A binder for this site on MraZ, a transcriptional regulator from Eubacteriales, faced a problem of mixed chemistry. The surface spanned helices, strands and loops, with oily side chains lying among charged ones, so covering the former meant accommodating the latter. Every structure here was computed rather than measured, and every effect on binding is a prediction drawn from those models.

Target sequence: MFMGLFKHSIDSNGRVIIPSKMRDELGKDFIITRGYDRCIYVYNRETYEKKLEQFDDLPDTVLENRKFEREMFLYMNEANMDKNGRVMLPEMLRDMMDIKGDVYIIGVRKRIEIWDTEVYKNYKATVAPLEELANNIKRA

Starting binder: NDDEEEYVSLEDKMYILFQLILEAKQEYGINSPRFEKFVDKVVDAYKNGELDQEKLKEFFAEFEEILKEHQ

The predicted pose of the binder on its target:
Amino acid sequence: MFMGLFKHSIDSNGRVIIPSKMRDELGKDFIITRGYDRCIYVYNRETYEKKLEQFDDLPDTVLENRKFEREMFLYMNEANMDKNGRVMLPEMLRDMMDIKGDVYIIGVRKRIEIWDTEVYKNYKATVAPLEELANNIKRA
Amino acid sequence: NDDEEEYVSLEDKMYILFQLILEAKQEYGINSPRFEKFVDKVVDAYKNGELDQEKLKEFFAEFEEILKEHQ
């Protein structure tokens, strides 16, 4: 399980440190891919392989399934931490997600999410004000 | 602590916590009495202006414990 909220900078080579709390669960060998929002998703290999199994039963004769599966794999990257606990964020993903400087690294139970901090601030402005969100979590 | 800065603004921490709570309810179906009581505490603290960095740290820790119970 991944949990926590961290802020780090991306370096000039496109690397970011993985918080030490997350390294054992993530393993040395893991998956970086696009998120459904404007962020990067990071999975340990076991969790990603289970996620792939959900697609094994989808009929590939259905166009929507083929399009979705293609999008999932086009942006999949196998990744490793270096000896200092850093990982390269692929340039294509950084460009797509507007990752330019500081990032939030958020443990979301089964995955890590990596957001540019300014992108995240803009994202929260489009979803709901804090007061409305507080009411929503109570009613849901 | 290390050479790494972990500072996140109070507003961003609140927003992230509230989104994670919503995801736990809607995507994972978490609804235990402990979780509902926890949500009430978080919302009450927010509305009373009682959320600070230390309180949010405590709430994040309690939320992690609740999620482990549903594993």

The binder had 71 residues, forming a leading loop and three helices. Each step edited the parent, the best design up to that point, and was compared with it.

## Step 1: Y15F and K47R

Under Y15F and K47R, predicted affinity for the target went up. In the binder's first helix, Y15 had rested against target Y120, K124, L130 and L133. Phenylalanine, the same ring without a hydroxyl, kept these neighbors and also reached V127. In the second helix, R47 preserved the lysine's hydrogen bond to target N135 and added a salt bridge to E131. Either the oilier ring or the new charge pair could have helped, and both edits were carried forward.

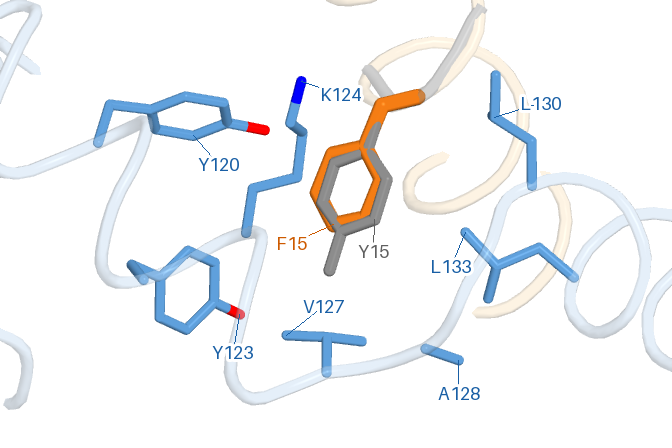
Y15F near target Y120, K124, V127, L130 and L133, with the old side chain gray, the new one orange and target residues blue. Here and below, any dashes link polar atoms that lie close in one sampled model; some don't hold up in repeat predictions, and the text doesn't count them.

## Step 2: F15K, I16E and F63V

Looking at F15K, I16E and F63V, the predicted binding verdict was strongly unfavorable. The variant could not be placed reliably on the target. In the parent, binder F15 filled its largely nonpolar site, I16 lay against target L5, I106 and Y120, and F63 in the third helix met target M3. Burying charges at 15 and 16 was probably costly, although shrinking F63 may have contributed. The parent stayed.

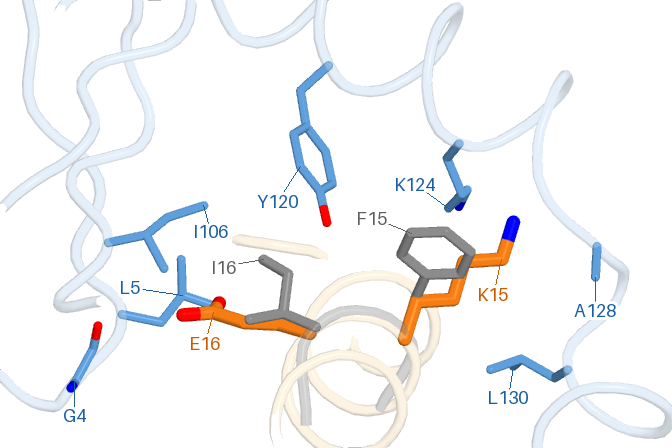
F15K and I16E, laid onto the parent's pose, near target L5, I106, Y120, K124 and L130.

## Step 3: E5L, L22G and E64H

Within the binder, the E5L, L22G and E64H changes decreased its predicted affinity for the target. Loop position 5 lost its contact with target F6. Glycine at 22 only grazed target I137, which leucine had covered, and glycine also tends to destabilize helices. Histidine at 64 still met target M3 but gave up M1 and the salt bridge to K21. Any of these losses could have mattered, and the edits were dropped.

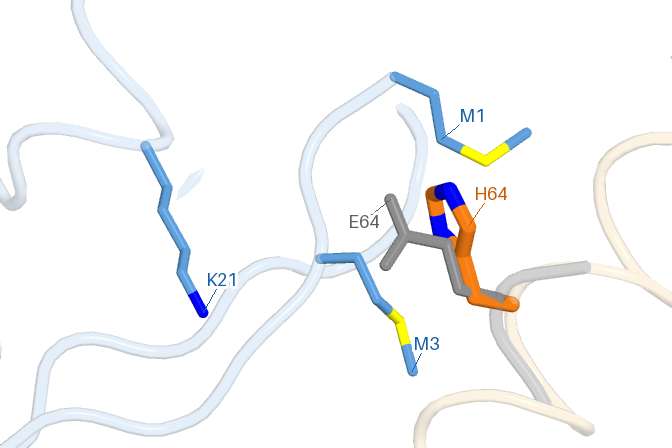
E64H beside target M1, M3 and K21.

## Step 4: E5F, K13Q and V43I

Under E5F, K13Q and V43I, modeled affinity rose. Where binder E5 had met only target F6, phenylalanine also reached H8, I17 and P19. Binder Q13 lay against target L5, as the lysine had. In the second helix, position 43 exchanged target I137 and K138 for A134, while binder K25 and V39 lost their packing against I137. The broader reach of the new ring was a plausible source of the gain, though it was not isolated. All three edits entered the parent.

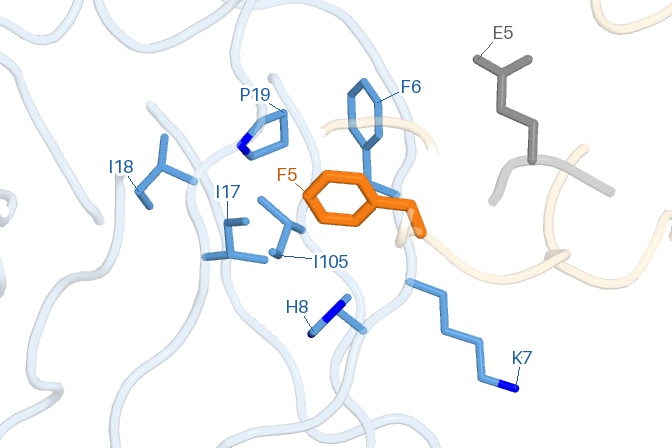
E5F near target F6, H8, I17 and P19, with the old binder laid onto the new pose.

## Step 5: K25R and D40H

Looking at K25R and D40H, the computed binding verdict was unfavorable. Arginine at 25, in the first helix, retained the hydrogen bond to the backbone of target I137 but no longer lay against A140. Histidine at 40 surrendered a salt bridge to target K138, and binder R47 now sat close to that same lysine. Losing an acid while bringing positive charges together may have outweighed the packing that binder V39 and I43 gained against I137. Neither edit was kept.

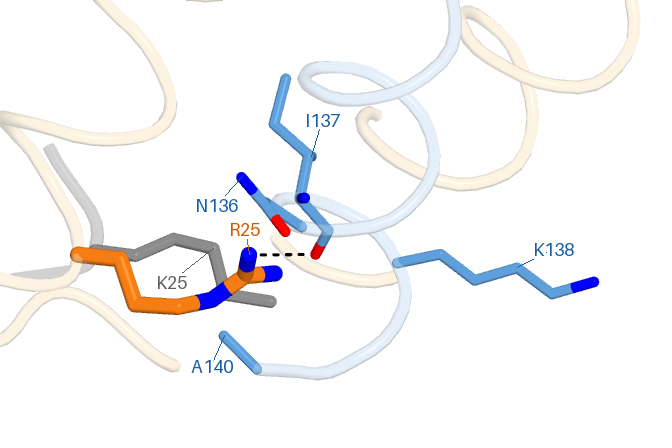
K25R beside target N136, I137, K138 and A140.

## Step 6: L20M, R47A and L67F

Within the binder, the L20M, R47A and L67F changes sharply decreased its predicted affinity. No trustworthy arrangement of the complex emerged. In the parent, binder L20 met target V108, L67 met M1, and R47 bonded to E131 and N135. Alanine could make neither of those polar interactions, while the other edits reshaped nonpolar contacts. Their separate costs remained unknown, and the parent stood.

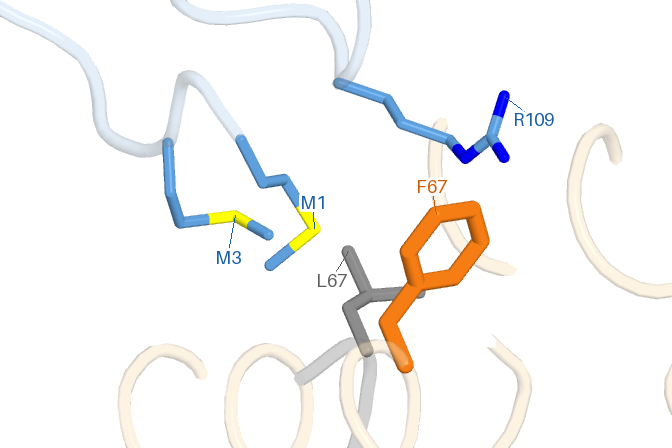
L67F near target M1, M3 and R109.

## Step 7: N1W and F15E

Under N1W and F15E, expected affinity fell steeply, and the binder's position became uncertain. Its terminal N1 had only brushed target I17, so there was little contact to lose. F15, however, had been surrounded by target Y120, K124, V127, L130 and L133. A carboxylate is expensive to strip of water, and even the nearby lysine might not have repaid that cost. F15E was the likelier cause, and both edits were discarded.

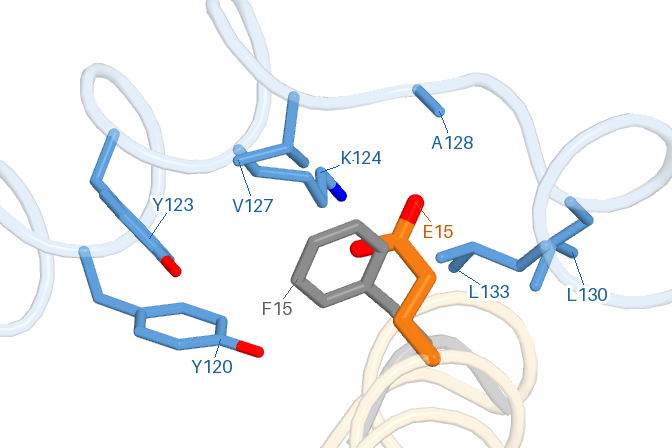
F15E among target Y120, K124, V127, L130 and L133.

## Step 8: E11L and F15V

Looking at E11L and F15V, the modeled binding verdict was very unfavorable, with no dependable placement of the binder. Leucine removed the acid through which binder E11, in the first helix, had paired with target K124. Valine kept position 15 nonpolar but was much smaller than the ring and less suited to a helix. Either the missing charge or an underfilled site could have explained the result. The parent was retained.

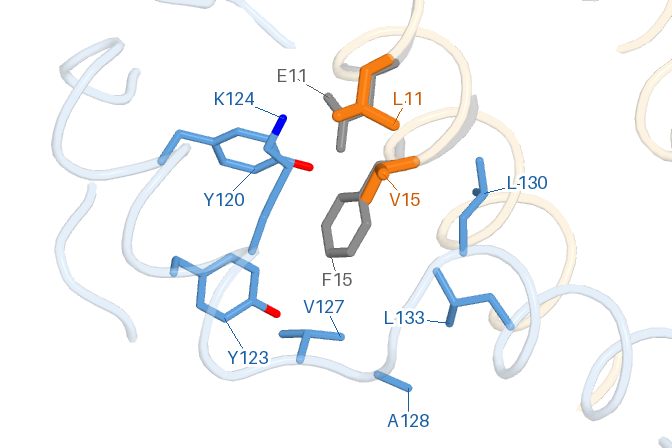
F15V and E11L near target Y120, K124, V127, L130 and L133.

## Step 9: Y7E, F15W and E23D

Within the binder, the Y7E, F15W and E23D changes left predicted affinity about the same. Tryptophan kept the phenylalanine's neighbors, reached target Y123 and hydrogen-bonded to the backbone of A128, although binder Q19 lost its bond to Y123. Position 7 skimmed target K7 both before and after. Binder E23 had only grazed target V108 in this parent, and aspartate made no lasting contact. The site around position 15 seemed to accept a larger ring, but the combination offered no clear gain and was not adopted.

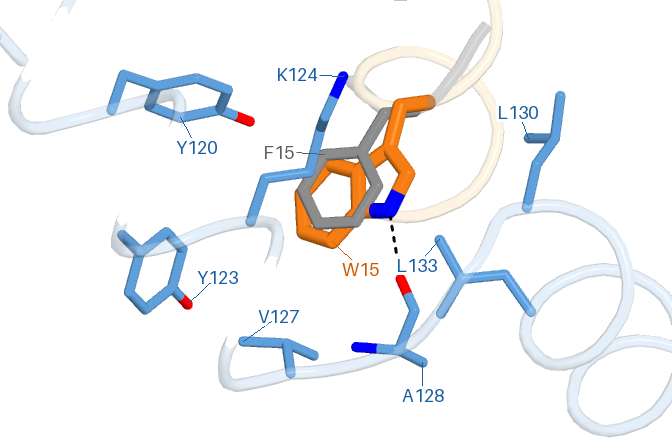
F15W near target Y120, Y123, K124, V127, A128, L130 and L133.

## Step 10: F60Y and E64K

Under F60Y and E64K, computed affinity dropped a long way. Both positions lay in the binder's third helix. Tyrosine at 60 made fuller contact with target M3 than phenylalanine had, and lysine at 64 still rested on M1 and M3. The salt bridge to target K21, however, was gone. With the packing preserved, the charge reversal was the more plausible culprit, though the added hydroxyl was not tested alone. The parent stayed.

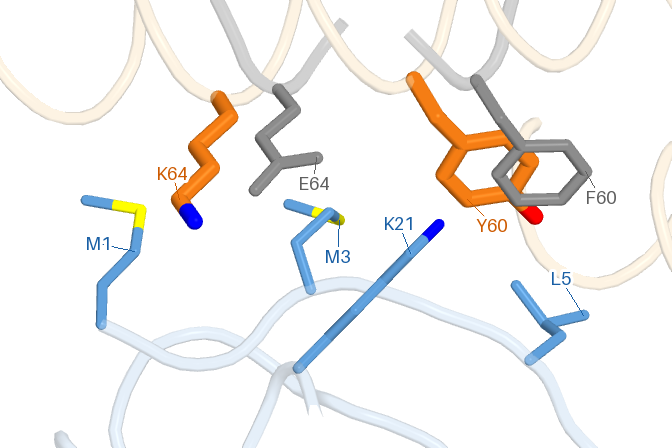
E64K and F60Y near target M1, M3, L5 and K21.

## Step 11: E6L

Looking at E6L, the predicted binding verdict was favorable. This loop glutamate had formed a salt bridge and a backbone hydrogen bond with target K7, but it also sat near the like charge of target D102. Leucine only brushed K7, and the loop's contacts shifted. Binder D2 left target S20 and binder F5 left target F6. Meanwhile, binder E4 gained contact with F6 and a salt bridge to target K21, and F5 formed a backbone hydrogen bond with target L5.

The benefit probably came from relieved repulsion and a better seated loop, since leucine itself touched so little. E6L was carried forward.

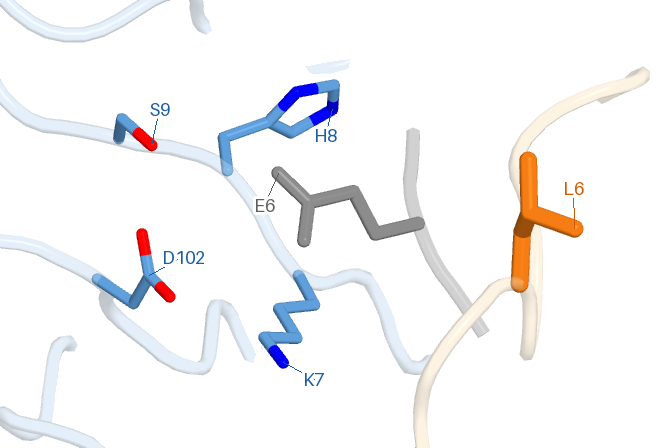
E6L beside target K7, H8, S9 and D102.

## Step 12: E4D and F63L

Within the binder, the E4D and F63L changes lowered its modeled affinity. Aspartate, one carbon shorter than glutamate, held neither target F6 nor K21, and the backbone bond between binder F5 and target L5 disappeared. Leucine at 63 still met target M3. The contact losses pointed toward the loop, suggesting that the acid's reach mattered as well as its charge. Both edits were set aside.

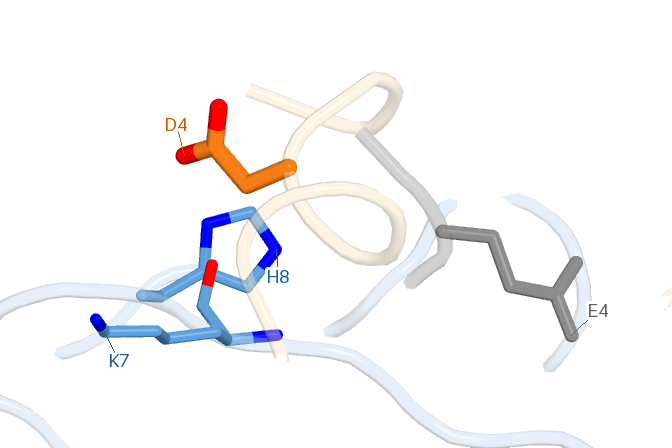
E4D near target K7 and H8, with the old binder laid onto the new pose.

## Step 13: E4D and Y7E

Under E4D and Y7E, predicted affinity declined. This time binder D4 lay against target F6 and H8 and hydrogen-bonded to H8, but it again missed K21. Binder E7 rested against target K7 without the backbone hydrogen bond that Y7 had made. As in step 12, binder F5 lost its bond to target L5. The repeated pattern implicated E4D without isolating it, and the parent was unchanged.

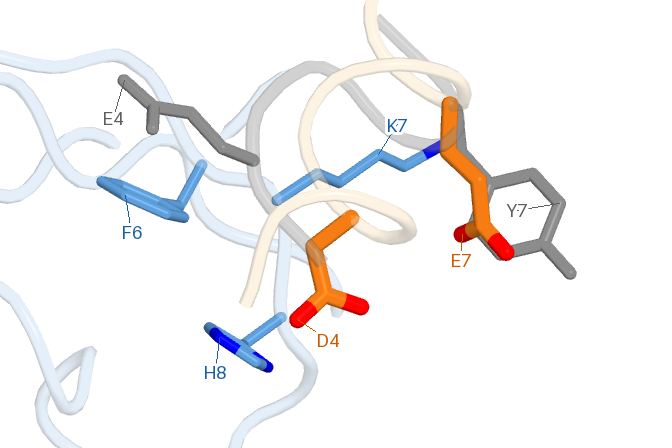
E4D and Y7E near target F6, K7 and H8, with the old binder laid onto the new pose.

## Step 14: E64R and L67E

Looking at E64R and L67E, the computed binding verdict was heavily unfavorable, and the modeled complex was unreliable. Both binder positions had covered target M1 and M3, and E64 had also paired with K21. Arginine reversed that charge, while glutamate at 67 replaced a leucine well suited to methionines. The result agreed with steps 3 and 10 in suggesting a preference for an acid at 64, though each involved other edits. The pair was dropped.

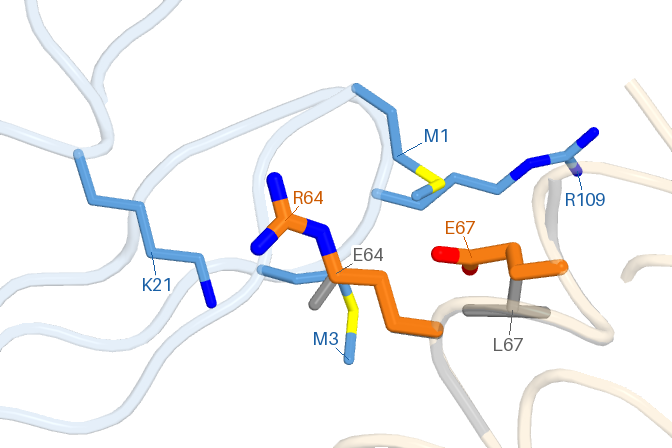
E64R and L67E, laid onto the parent's pose, near target M1, M3, K21 and R109.

## Step 15: D3H and K25E

Within the binder, the D3H and K25E changes greatly decreased its expected affinity. Loop residue D3 had touched target F6 and hydrogen-bonded to H8, whereas histidine only skimmed F6. Binder K25 had hydrogen-bonded to the backbones of target I137 and A140. Glutamate cannot donate such bonds to carbonyl oxygens, and it merely brushed I137. Both losses may have counted, and the parent stood.

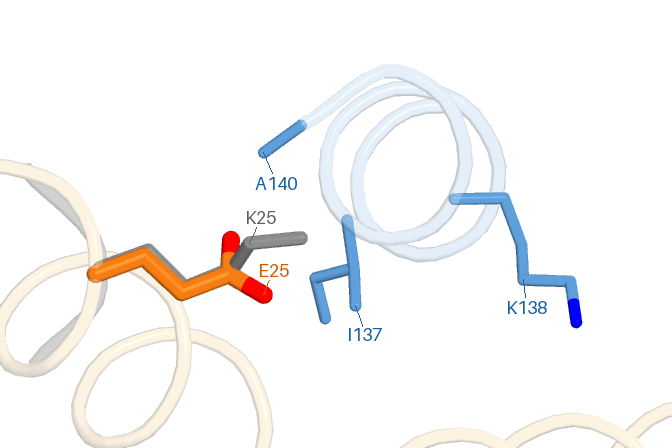
K25E beside target I137, K138 and A140.

## Step 16: E23Q

Under E23Q, predicted affinity went down sharply. In this parent, binder E23 formed a salt bridge from the first helix to R111 on a target strand. Glutamine, similar in size but neutral, only grazed R111 and V108. Elsewhere, binder E4 lost target K21, F5 lost its bond to target L5, and F18 lost target A134.

The charge apparently helped hold the wider interface in place. This did not conflict with step 9, where E23D kept the charge and that parent lacked the bridge. E23Q was not kept.

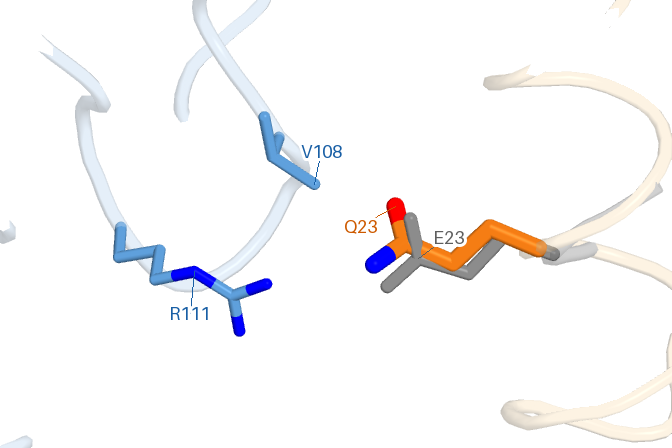
E23Q beside target V108 and R111.

## Step 17: I16V and Q71K

Looking at I16V and Q71K, the modeled binding verdict was neutral. Valine at 16 still met target L5, I106 and Y120, while the binder's last residue lost its contact with target M1. Position 16 appeared to tolerate a slightly smaller nonpolar side chain, and the terminal contact seemed to matter little. With no clear gain, the parent remained.

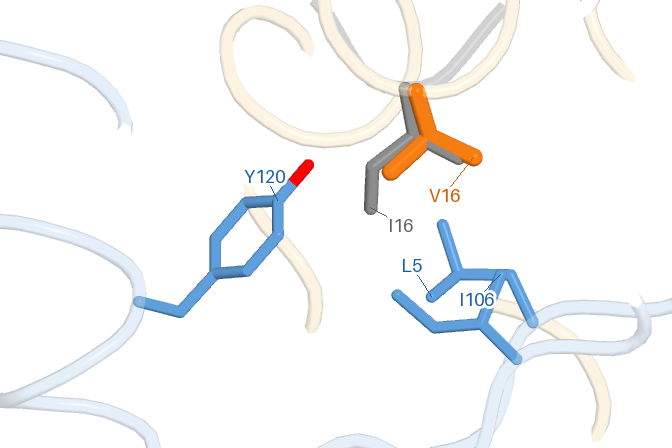
I16V among target L5, I106 and Y120.

## Step 18: E11A

Within the binder, the E11A change severely reduced its predicted affinity, leaving its placement on the target in doubt. Binder E11 had formed a salt bridge with target K124, which alanine could not replace. Because alanine suits helices, the lost charge pair was a likelier explanation than a disrupted fold. This also meant that E11L might have accounted for step 8 without any help from F15V. The edit was discarded.

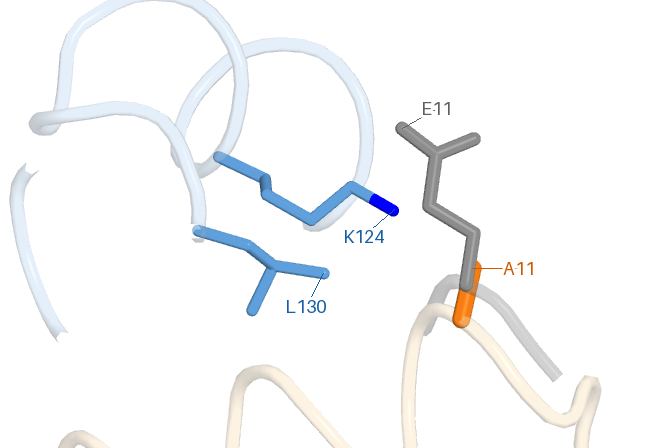
E11A near target K124 and L130.

## The resulting design

The best design overall came from step 11 and carried E5F, E6L, K13Q, Y15F, V43I and K47R. It was predicted to bind far better than the starting binder, with a confidently modeled interface.

Final binder: NDDEFLYVSLEDQMFILFQLILEAKQEYGINSPRFEKFVDKVIDAYRNGELDQEKLKEFFAEFEEILKEHQ

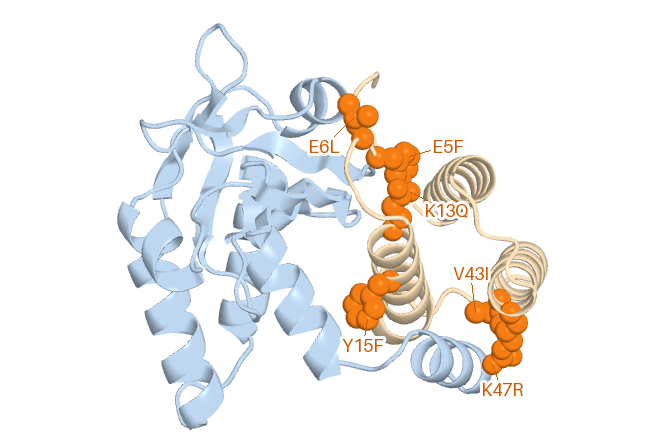
The whole final complex, with the target pale blue, the binder pale orange and side chains that differ from the start as orange spheres.

## What the target wanted

The predictions favored a nonpolar face along the binder's first helix. Position 15 suited an aromatic ring among target Y120, V127, L130 and L133, and position 16 suited isoleucine or valine against target L5, I106 and Y120. Binder F18, I21 and L22 covered target I137, while F63 and L67 lay against the target's M1 and M3 region.

Around this face, the predictions favored acids opposite the target's basic residues. Single edits gave the clearest evidence, for binder E11 with target K124 and binder E23 with target R111. Combined edits also supported binder E64 and E4 near target K21, D40 near K138, K25 by the backbone of I137 and A140, and R47 by E131 and N135. In the leading loop, the preferred design had phenylalanine at 5 and leucine at 6.

The models argued against charges at 15 or 16, neutralizing 11 or 23, reversing the charge at 25 or 64, and shortening the acid at 4. They also disfavored glutamate at 6, where a salt bridge came with a like charge close by.